The target is a DUF86 domain-containing protein from Methylocystaceae.

Target sequence: MRRKTPLAPVGHMLESAVLALSYVEGMSKDDFVADRRTRQAVVMNLLIIGEMAGRLARDHNEFCAKYPDAPWLKMTSMRNRIAHGYFELDLDIVWDTVNYSLPELIAFLEPIHKELLRQDSRC

Starting nanobody (VHH), numbered sequentially along the chain: EVQLVESGGGLVQAGGSLRLFCAASGFTFSSYRYAWLRQAPGKRREWVALIRPKGGTLYADSVKDRFTISRDNAKNTVSLQMNSLKPEDTAIYFCARADWLVYDLWGQGTQVTVSS

Structure prediction before any mutation:
């Protein structure tokens, strides 16, 4: 039986970060602010990242402790901020987060996800 | 105790310059993004400029090439150098700390008035 690992949450975070970034490709900030559908799709993927970071903190604390430079607290808080304050989000900072913070998150998670896949493939 | 405090506002003639300061206290300054926003009478608050932890910057089109945001992590300050000021720059200017989705800490604001 396969043991519970951080593989699935990390994989979901990585996928959602890539999707959110892809949705804004080729847009200006003004395009993003004007495009309700794209904003909603992006924010949904940010919510998934926050939910998965929360699961990592609850179920895999030792994993998170290996990477003290990662913004675990900021990611963990996103789920509740979106759920309780969606209409109060600051779109200019959301835009900067997607275009600046998500590429850094992807670069951080990709090698970790590959190593977790390698460990899991021993079955 | 966690706060941002703006200073440096005042009255200036059109074409002049002014430098705003924002002092942070009670938290780890260096890890956050910071922004300046402004609110003119009867208007919505609008974003002006943003600075990232490593110094990258972003500006609203209306102030680009006239305003410069900077940070001093040793002094826990953010500043806004405003050049070539216009009457339409008249507003209360706010310093704000950003997390990933919102500005989660605000100063009280400092008035900038640009006369013709």
């Amino acid at each position: 039986m396969r043991r519970k690992t951080p593989l699935a949450p990390v994989g979901h975070m990585l996928e959602s970060a890539v999707l959110a970034l892809s949705y804004v490709e080729g847009m200006s900030k003004d395009d993003f602010v004007a495009d309700r559908r794209t904003r909603q799709a992006v924010v949904m993927n940010l919510l998934i990242i926050g939910e998965m970071a929360g699961r990592l903190a609850r179920d895999h604390n030792e994993f998170c402790a290996k990477y003290p430079d990662a913004p675990w607290l900021k990611m963990t808080s996103m789920r509740n901020r979106i759920a309780h304050g969606y209409f109060e989000l600051d779109l200019d900072i959301v835009w900067d987060t997607v275009n600046y913070s998500l590429p850094e998150l992807i670069a951080f998670l990709e090698p970790i996800h590959k190593e977790l896949l390698r460990q899991d493939s021993r079955c | 105790e966690v706060q941002l405090v703006e200073s440096g506002g005042g009255l200036v003639q059109a074409g002049g310059s002014l430098r705003l300061f924002c002092a942070a206290s009670g938290f780890t300054f260096s890890s956050y993004r910071y922004a300046w926003l402004r609110q003119a009478p009867g208007k919505r608050r609008e974003w002006v400029a943003l600075i990232r932890p490593k110094g990258g910057t972003l500006y609203a089109d209306s102030v680009k090439d006239r305003f410069t945001i900077s940070r001093d992590n040793a002094k826990n300050t953010v500043s806004l150098q405003m050049n070539s000021l216009k009457p339409e720059d008249t507003a209360i200017y706010f310093c704000a700390r950003a997390d990933w989705l919102v500005y989660d800490l605000w100063g009280q604001g400092t008035q900038v008035t640009v006369s013709s």

All structures and binding effects described here come from computational prediction, and none was measured.

## Design 1: L58F+D99K

In the starting nanobody, L58 in CDR2 grazed the target's D96, and D99 in CDR3 formed a salt bridge with the target's R81. Replacing both gave a far poorer predicted binder, which could not be placed reliably on the target. Lysine would set a positive charge against R81, a plausible cause, although the phenylalanine may have contributed. The starting sequence remained the running best.

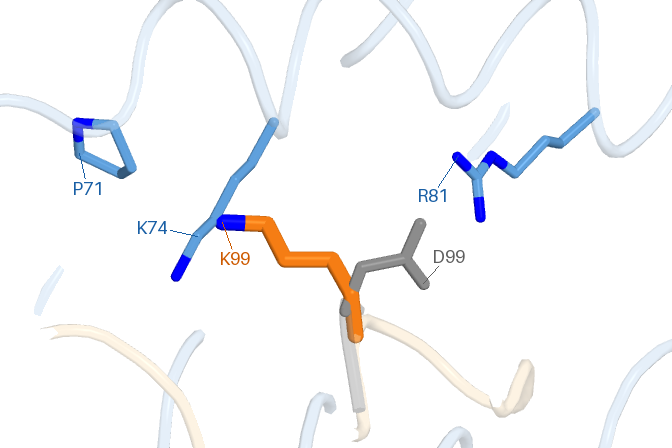
D99K laid onto the earlier design's pose near target P71, K74 and R81, with the old side chain gray, the new one orange and target residues blue. These views use one predicted model apiece and draw its polar contacts as dashes; the text counts only contacts that most of the models share.

## Design 2: W100L+L101Y

Both positions lie in CDR3. W100 lay against the target's P71, K74, M75, M78, T97 and S101, while L101 nestled among M78, R81, I82, L89 and V94. The design underperformed badly in silico and was dropped. No dependable binding mode emerged. Leucine may cover too little of the tryptophan's site, or tyrosine may be too large for the mostly hydrophobic pocket next door.

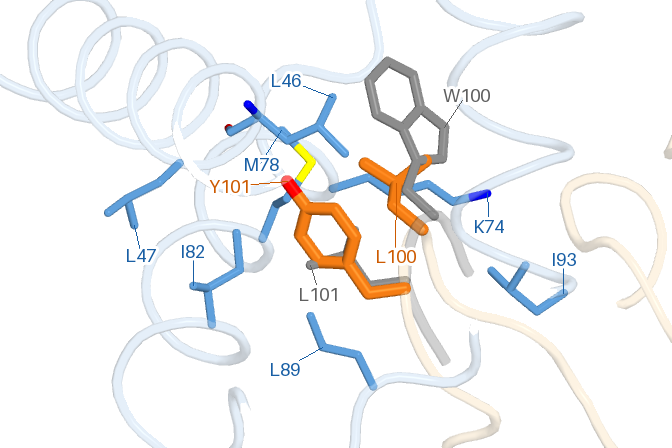
W100L+L101Y, with target residues including K74, M78, I82 and L89.

## Design 3: R52H+V102A

R52 in CDR2 made a salt bridge with the target's D96 and rested on its Y100; V102 in CDR3 touched the target's R81 and L89. Predicted binding was much poorer, and neither replacement was kept. H52 still reached Y100 but lost the salt bridge, and A102 touched only R81. Histidine is shorter than arginine and usually neutral, so the missing charge pair is a likely, though unisolated, cause.

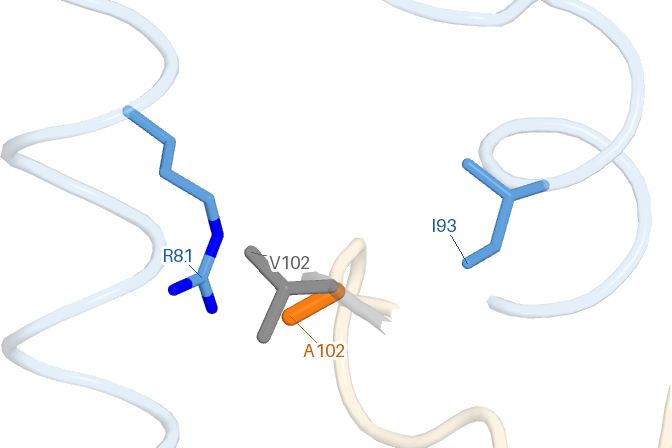
V102A near target R81 and I93, with the old binder laid onto the new pose.

## Design 4: V102I

Here the binder's V102, next to the target's R81 and L89, was lengthened by one carbon. The result was a far poorer predicted binder, leaving the running best unchanged. I102 kept R81 but not L89, and the binder's S31 lost a backbone hydrogen bond to the target's K74. The contacts hardly explain so large an effect, though there may be little room for extra bulk here.

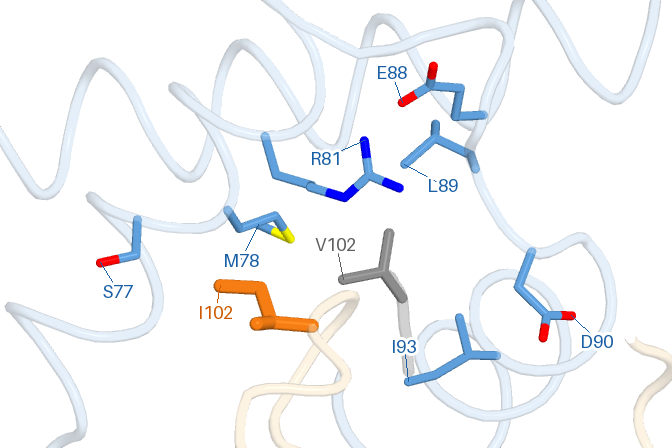
V102I, with target residues including R81, E88, L89 and D90.

## Design 5: D99W+V102D

This design replaced the binder's D99, paired with the target's R81, and V102, which touched R81 and L89. It fell far short of the running best in silico and was discarded. W99 lay against the target's P71 and K74, and D102 formed salt bridges with K74 and R81, but the binder's L101 lost the target's L89. Moving the acid along CDR3 and adding a large ring may have distorted the loop; new salt bridges did not ensure a better prediction.

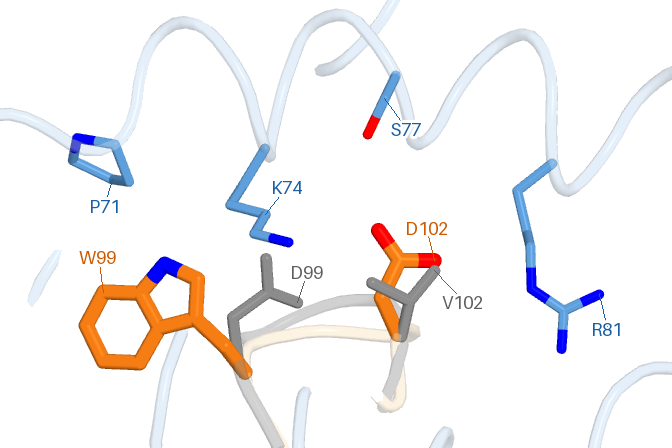
D99W+V102D near target P71, K74, S77 and R81, with the old binder laid onto the new pose.

## Design 6: L58S+A98P

The binder's L58 only brushed the target's D96, and A98, early in CDR3, sat against the target's I93. This pair outperformed the starting sequence in silico and became the running best. S58 lightly touched the target's Y100, and P98 met D96. The binder's R33 in CDR1 moved its hydrogen bond from the target's T97 to S101, and the binder's L50 moved from D96 to Y100. Proline may hold CDR3 in a useful shape, but its share cannot be separated from the serine's.

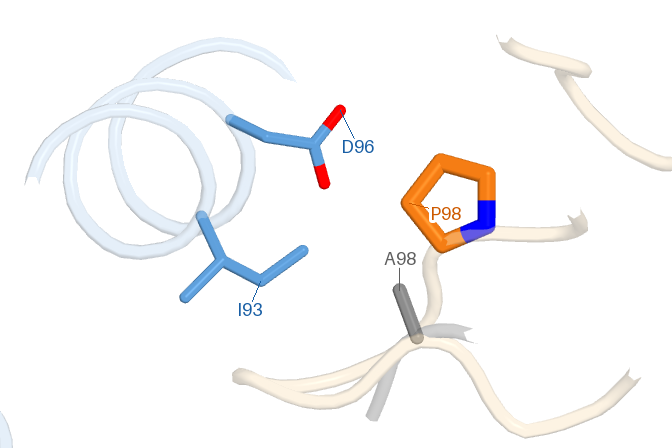
A98P beside target I93 and D96.

## Design 7: L50P+Y103L

In the running best, L50 in CDR2 leaned on the target's Y100, and Y103 in CDR3 on the target's I93. The new design was a much poorer predicted binder and was not kept. P50 scarcely reached Y100, while L103 still met I93. Proline could disturb the strand leading into CDR2, and leucine lacks tyrosine's ring and hydroxyl, so either may be responsible.

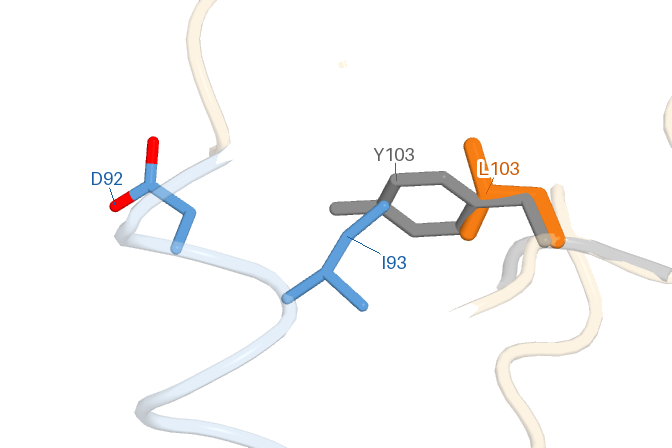
Y103L beside target D92 and I93.

## Design 8: L50G

Glycine removed the side chain with which the binder's L50 touched the target's Y100. The design underperformed the running best in silico, so leucine stayed. G50 made no consistent contact with the target. Together with the proline variant, this suggests that the position benefits from a hydrophobic side chain long enough to reach the target's helix.

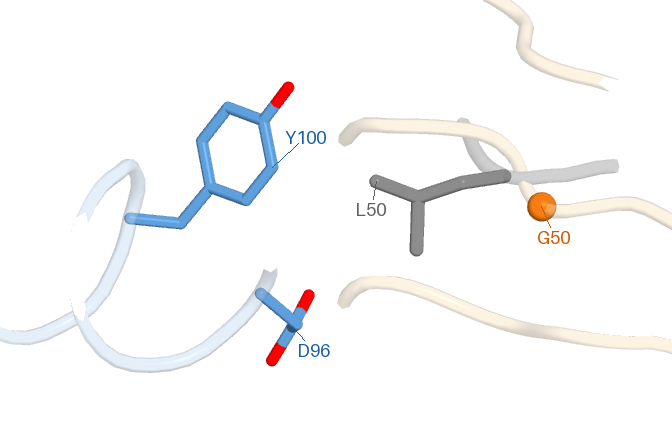
L50G near target D96 and Y100.

## Design 9: L101V

The binder's L101 sat among the target's M78, I82, L89, I93 and V94, with backbone hydrogen bonds to R81 and T97. Valine made a better predicted binder and was carried forward in the new running best. V101 touched M78, R81, I82, L89 and V94, and regained a backbone-to-backbone hydrogen bond with the target's D90 that the starting nanobody had made. In CDR1, Y32 now touched the target's K74, and R33 returned to T97. The shorter, branched side chain probably fills the pocket while letting the loop settle more comfortably.

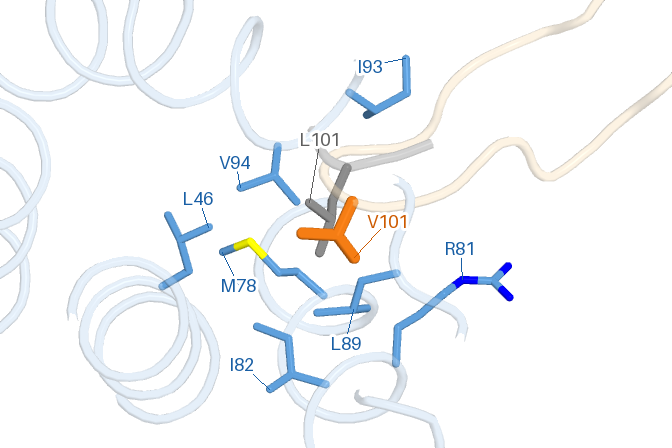
L101V, with target residues including M78, I82, L89 and V94.

## Design 10: V101A

Alanine further shortened the binder's V101, which occupied the pocket formed by the target's M78, R81, I82, L89 and V94. Predicted binding was poorer, and valine was retained. A101 touched M78, V94 and T97, but lost R81, I82, L89 and the backbone bond to D90. A lone methyl group seems to underfill the pocket, making valine the best fit of the sizes tried.

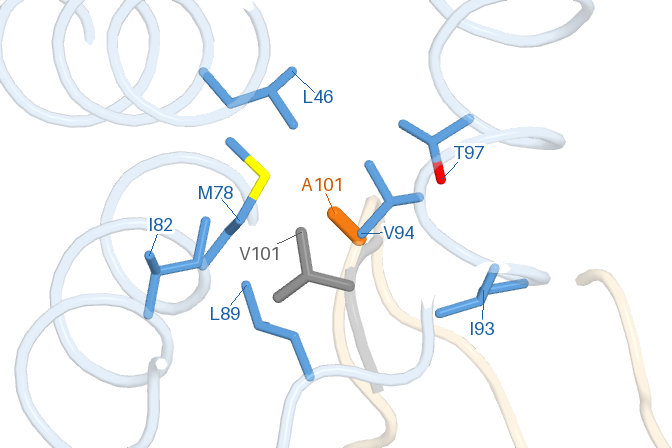
V101A, with target residues including M78, I82, V94 and T97.

## Design 11: Y103E

The binder's Y103 lay across the target's D90 and I93. With glutamate in its place, the design underperformed by a wide margin in silico and was dropped. The prediction gave no trustworthy arrangement of the two chains. Glutamate would bring a negative charge close to the target's D90 and D92 while removing the ring that covered I93, and both effects probably hurt.

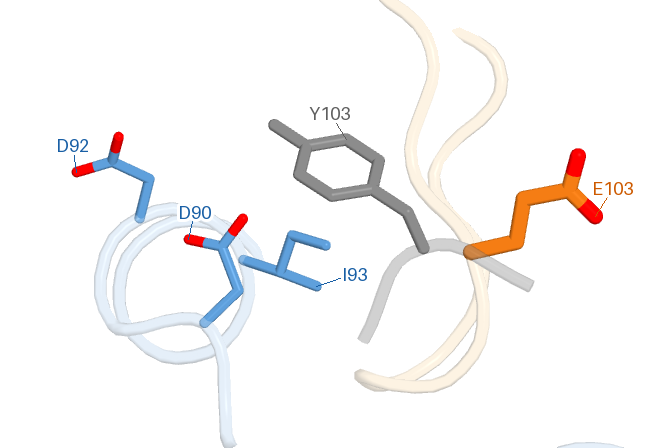
Y103E near target D90, D92 and I93.

## Design 12: W100F+V102S

The binder's W100 contacted the target's K74, M75, M78, T97, S101 and L102, and the binder's V102 touched R81 and L89. This design was a better predicted binder and took over as the running best. F100 covered much the same surface, gaining P71 and losing L102, and kept the backbone hydrogen bond to T97. S102 hydrogen-bonded to the target's R81 and to the backbone of E88. A compact ring may suit the first site and a small hydroxyl the polar rim beside it, but neither replacement was tested alone.

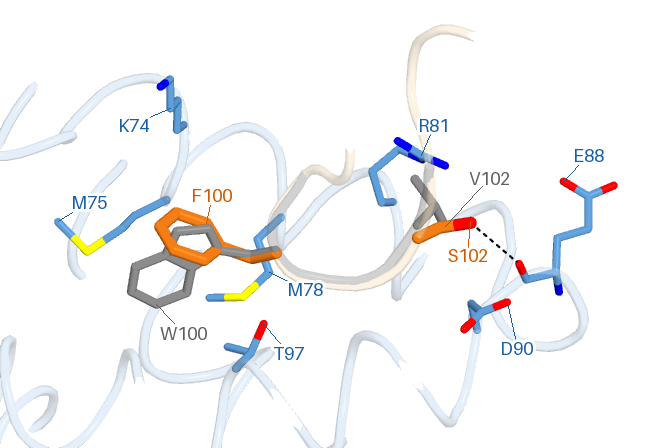
W100F+V102S, with target residues including K74, M78, R81, E88 and T97.

## Design 13: R52K+D99S

Both binder residues made salt bridges: R52 with the target's D96, alongside its contact with Y100, and D99 with the target's R81. In silico, the design did far worse than the running best and was set aside. The nanobody moved on the target, with K52 touching only Y100 and S99 glancing off K74, I93 and T97. The binder's R97 also came near the like-charged target K74. Losing both bridges probably loosened the fit, and lysine's charge did not preserve arginine's pairing.

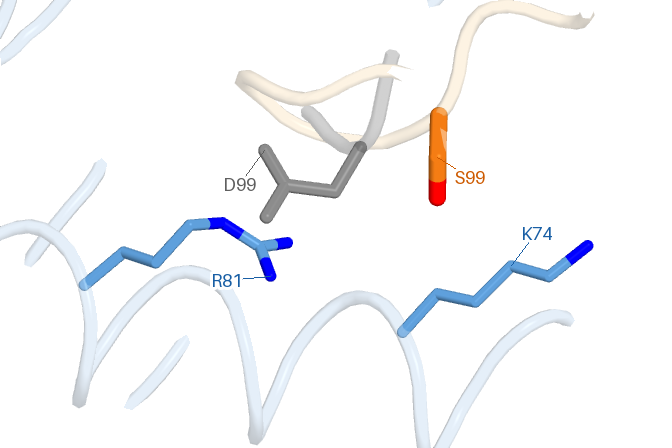
D99S near target K74 and R81.

## Design 14: F100Y+Y103Q

The binder's F100 sat against the target's P71, K74, M75, M78, T97 and S101, and Y103 covered the target's D90 and I93. Changing both produced a far poorer predicted binder, which was not kept. Its position on the target was unresolved. The added hydroxyl may be unwelcome beside the methionines, or glutamine may substitute poorly for the ring at 103.

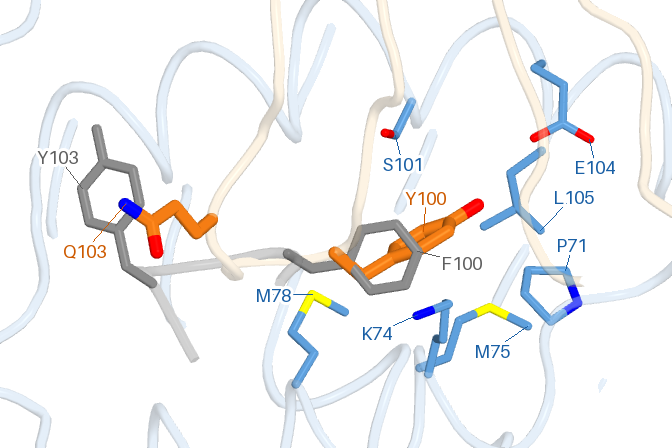
F100Y+Y103Q, with target residues including P71, K74, M75 and M78.

## Design 15: F100W+Y103R

Tryptophan returned in place of the binder's F100, beside the target's M75 and M78, and arginine replaced Y103 over the target's D90 and I93. The design underperformed heavily in silico, and the running best stood. The nanobody bound in a different orientation, with W100 also reaching the target's I49, L102 and L105, and R103 forming salt bridges with D90 and D92. Since earlier running bests carried tryptophan, arginine is the likelier culprit despite its complementary charge, but this was not isolated.

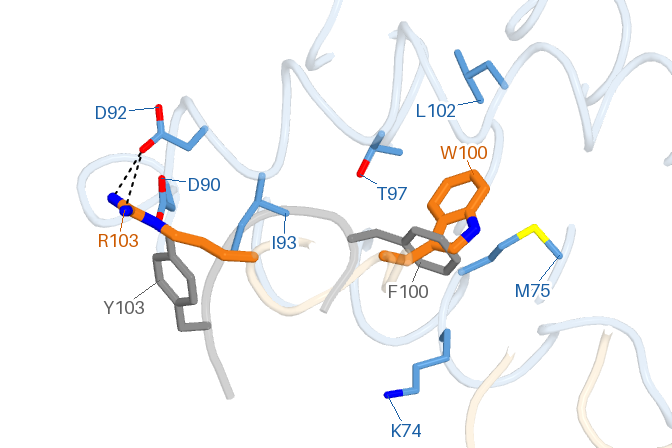
F100W+Y103R, with target residues including M75, D90, D92 and L102.

## Design 16: P98N

In the running best, the binder's P98 rested on the target's I93. Asparagine gave a much poorer predicted binder, so proline stayed. N98 had no lasting contact with the target, and the nanobody docked differently. Alanine and proline both worked here, which suggests that a small nonpolar residue supports this part of CDR3 better than a polar amide.

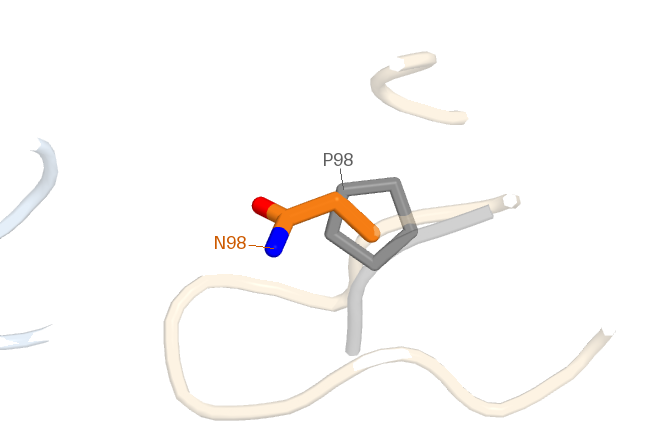
P98N with the old binder laid onto the new pose, and no target residue close enough to be drawn.

## Design 17: F100P+Y103L

This design replaced two CDR3 rings: F100, which lay by the target's M75 and M78 and made a backbone hydrogen bond to T97, and Y103, which touched D90 and I93. It was far poorer in predicted binding and was discarded. No credible complex was obtained. Proline has neither an aromatic face nor a backbone NH to donate, and the loss of the tyrosine may have compounded the damage.

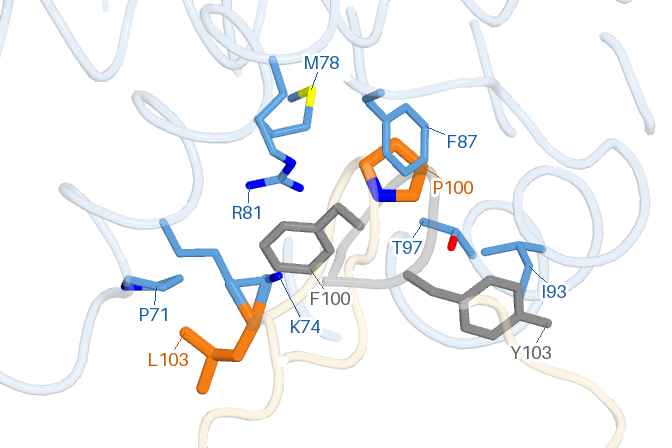
F100P+Y103L, with target residues including K74, M78, I93 and T97.

## Design 18: Y32N+Y103R

Y32 in CDR1 leaned on the target's K74, and Y103 on the target's D90 and I93. The pair greatly underperformed in silico and was not carried forward. N32 fell out of steady contact, and R103 only skimmed I93. The nanobody slid, and its R33 exchanged the target's D96 and T97 for P71 and a salt bridge with E104. The tyrosines may help fix its position, though their separate roles are unclear.

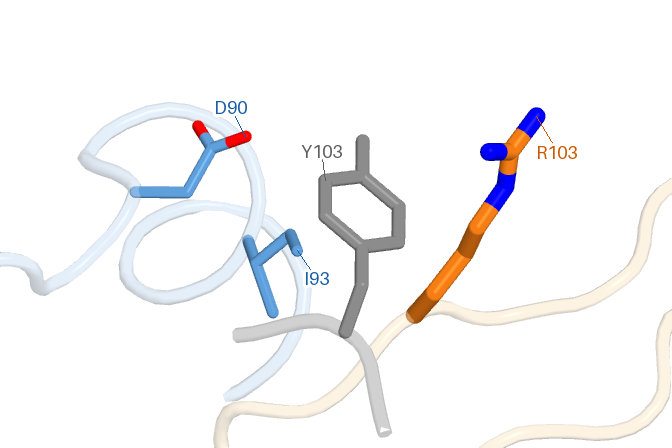
Y103R near target D90 and I93.

## What the target wants

The overall best was design 12, which carried L58S+A98P+W100F+L101V+V102S. It was a far better predicted binder than the starting nanobody, and its interface was modelled with confidence.

Final sequence: EVQLVESGGGLVQAGGSLRLFCAASGFTFSSYRYAWLRQAPGKRREWVALIRPKGGTSYADSVKDRFTISRDNAKNTVSLQMNSLKPEDTAIYFCARPDFVSYDLWGQGTQVTVSS

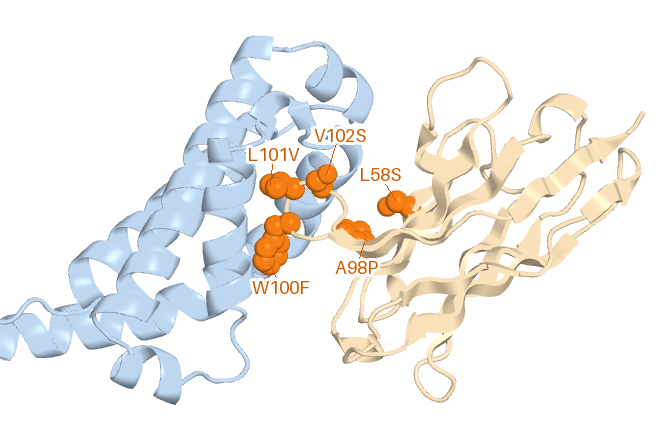
The whole final complex, with the target pale blue, the binder pale orange and the side chains that differ from the start as orange spheres.

The predictions favored an interface centred on CDR3. Binder position 100 did best with phenylalanine, or earlier tryptophan, against the target's M75 and M78. Position 101 suited a mid-sized aliphatic residue, best of all valine, in the pocket of M78, I82, L89 and V94. Serine at 102 offered hydrogen bonds to the target's R81 and E88, although its gain was shared with F100. Proline at 98 and tyrosine at 103 covered the target's I93, and every design that replaced Y103 was a far poorer predicted binder.

Around this core, the predictions favored keeping the binder's D99 opposite the target's R81, and its R33 and R52 opposite D96, with L50 as a hydrophobic support. That evidence is less direct for the charges, since D99 and R52 were only replaced alongside other residues and R33 never was. The predictions argued against glycine at 50, asparagine at 98, alanine at 101, isoleucine at 102 and an acid at 103. New salt bridges did not rescue designs that disturbed the fit of CDR3.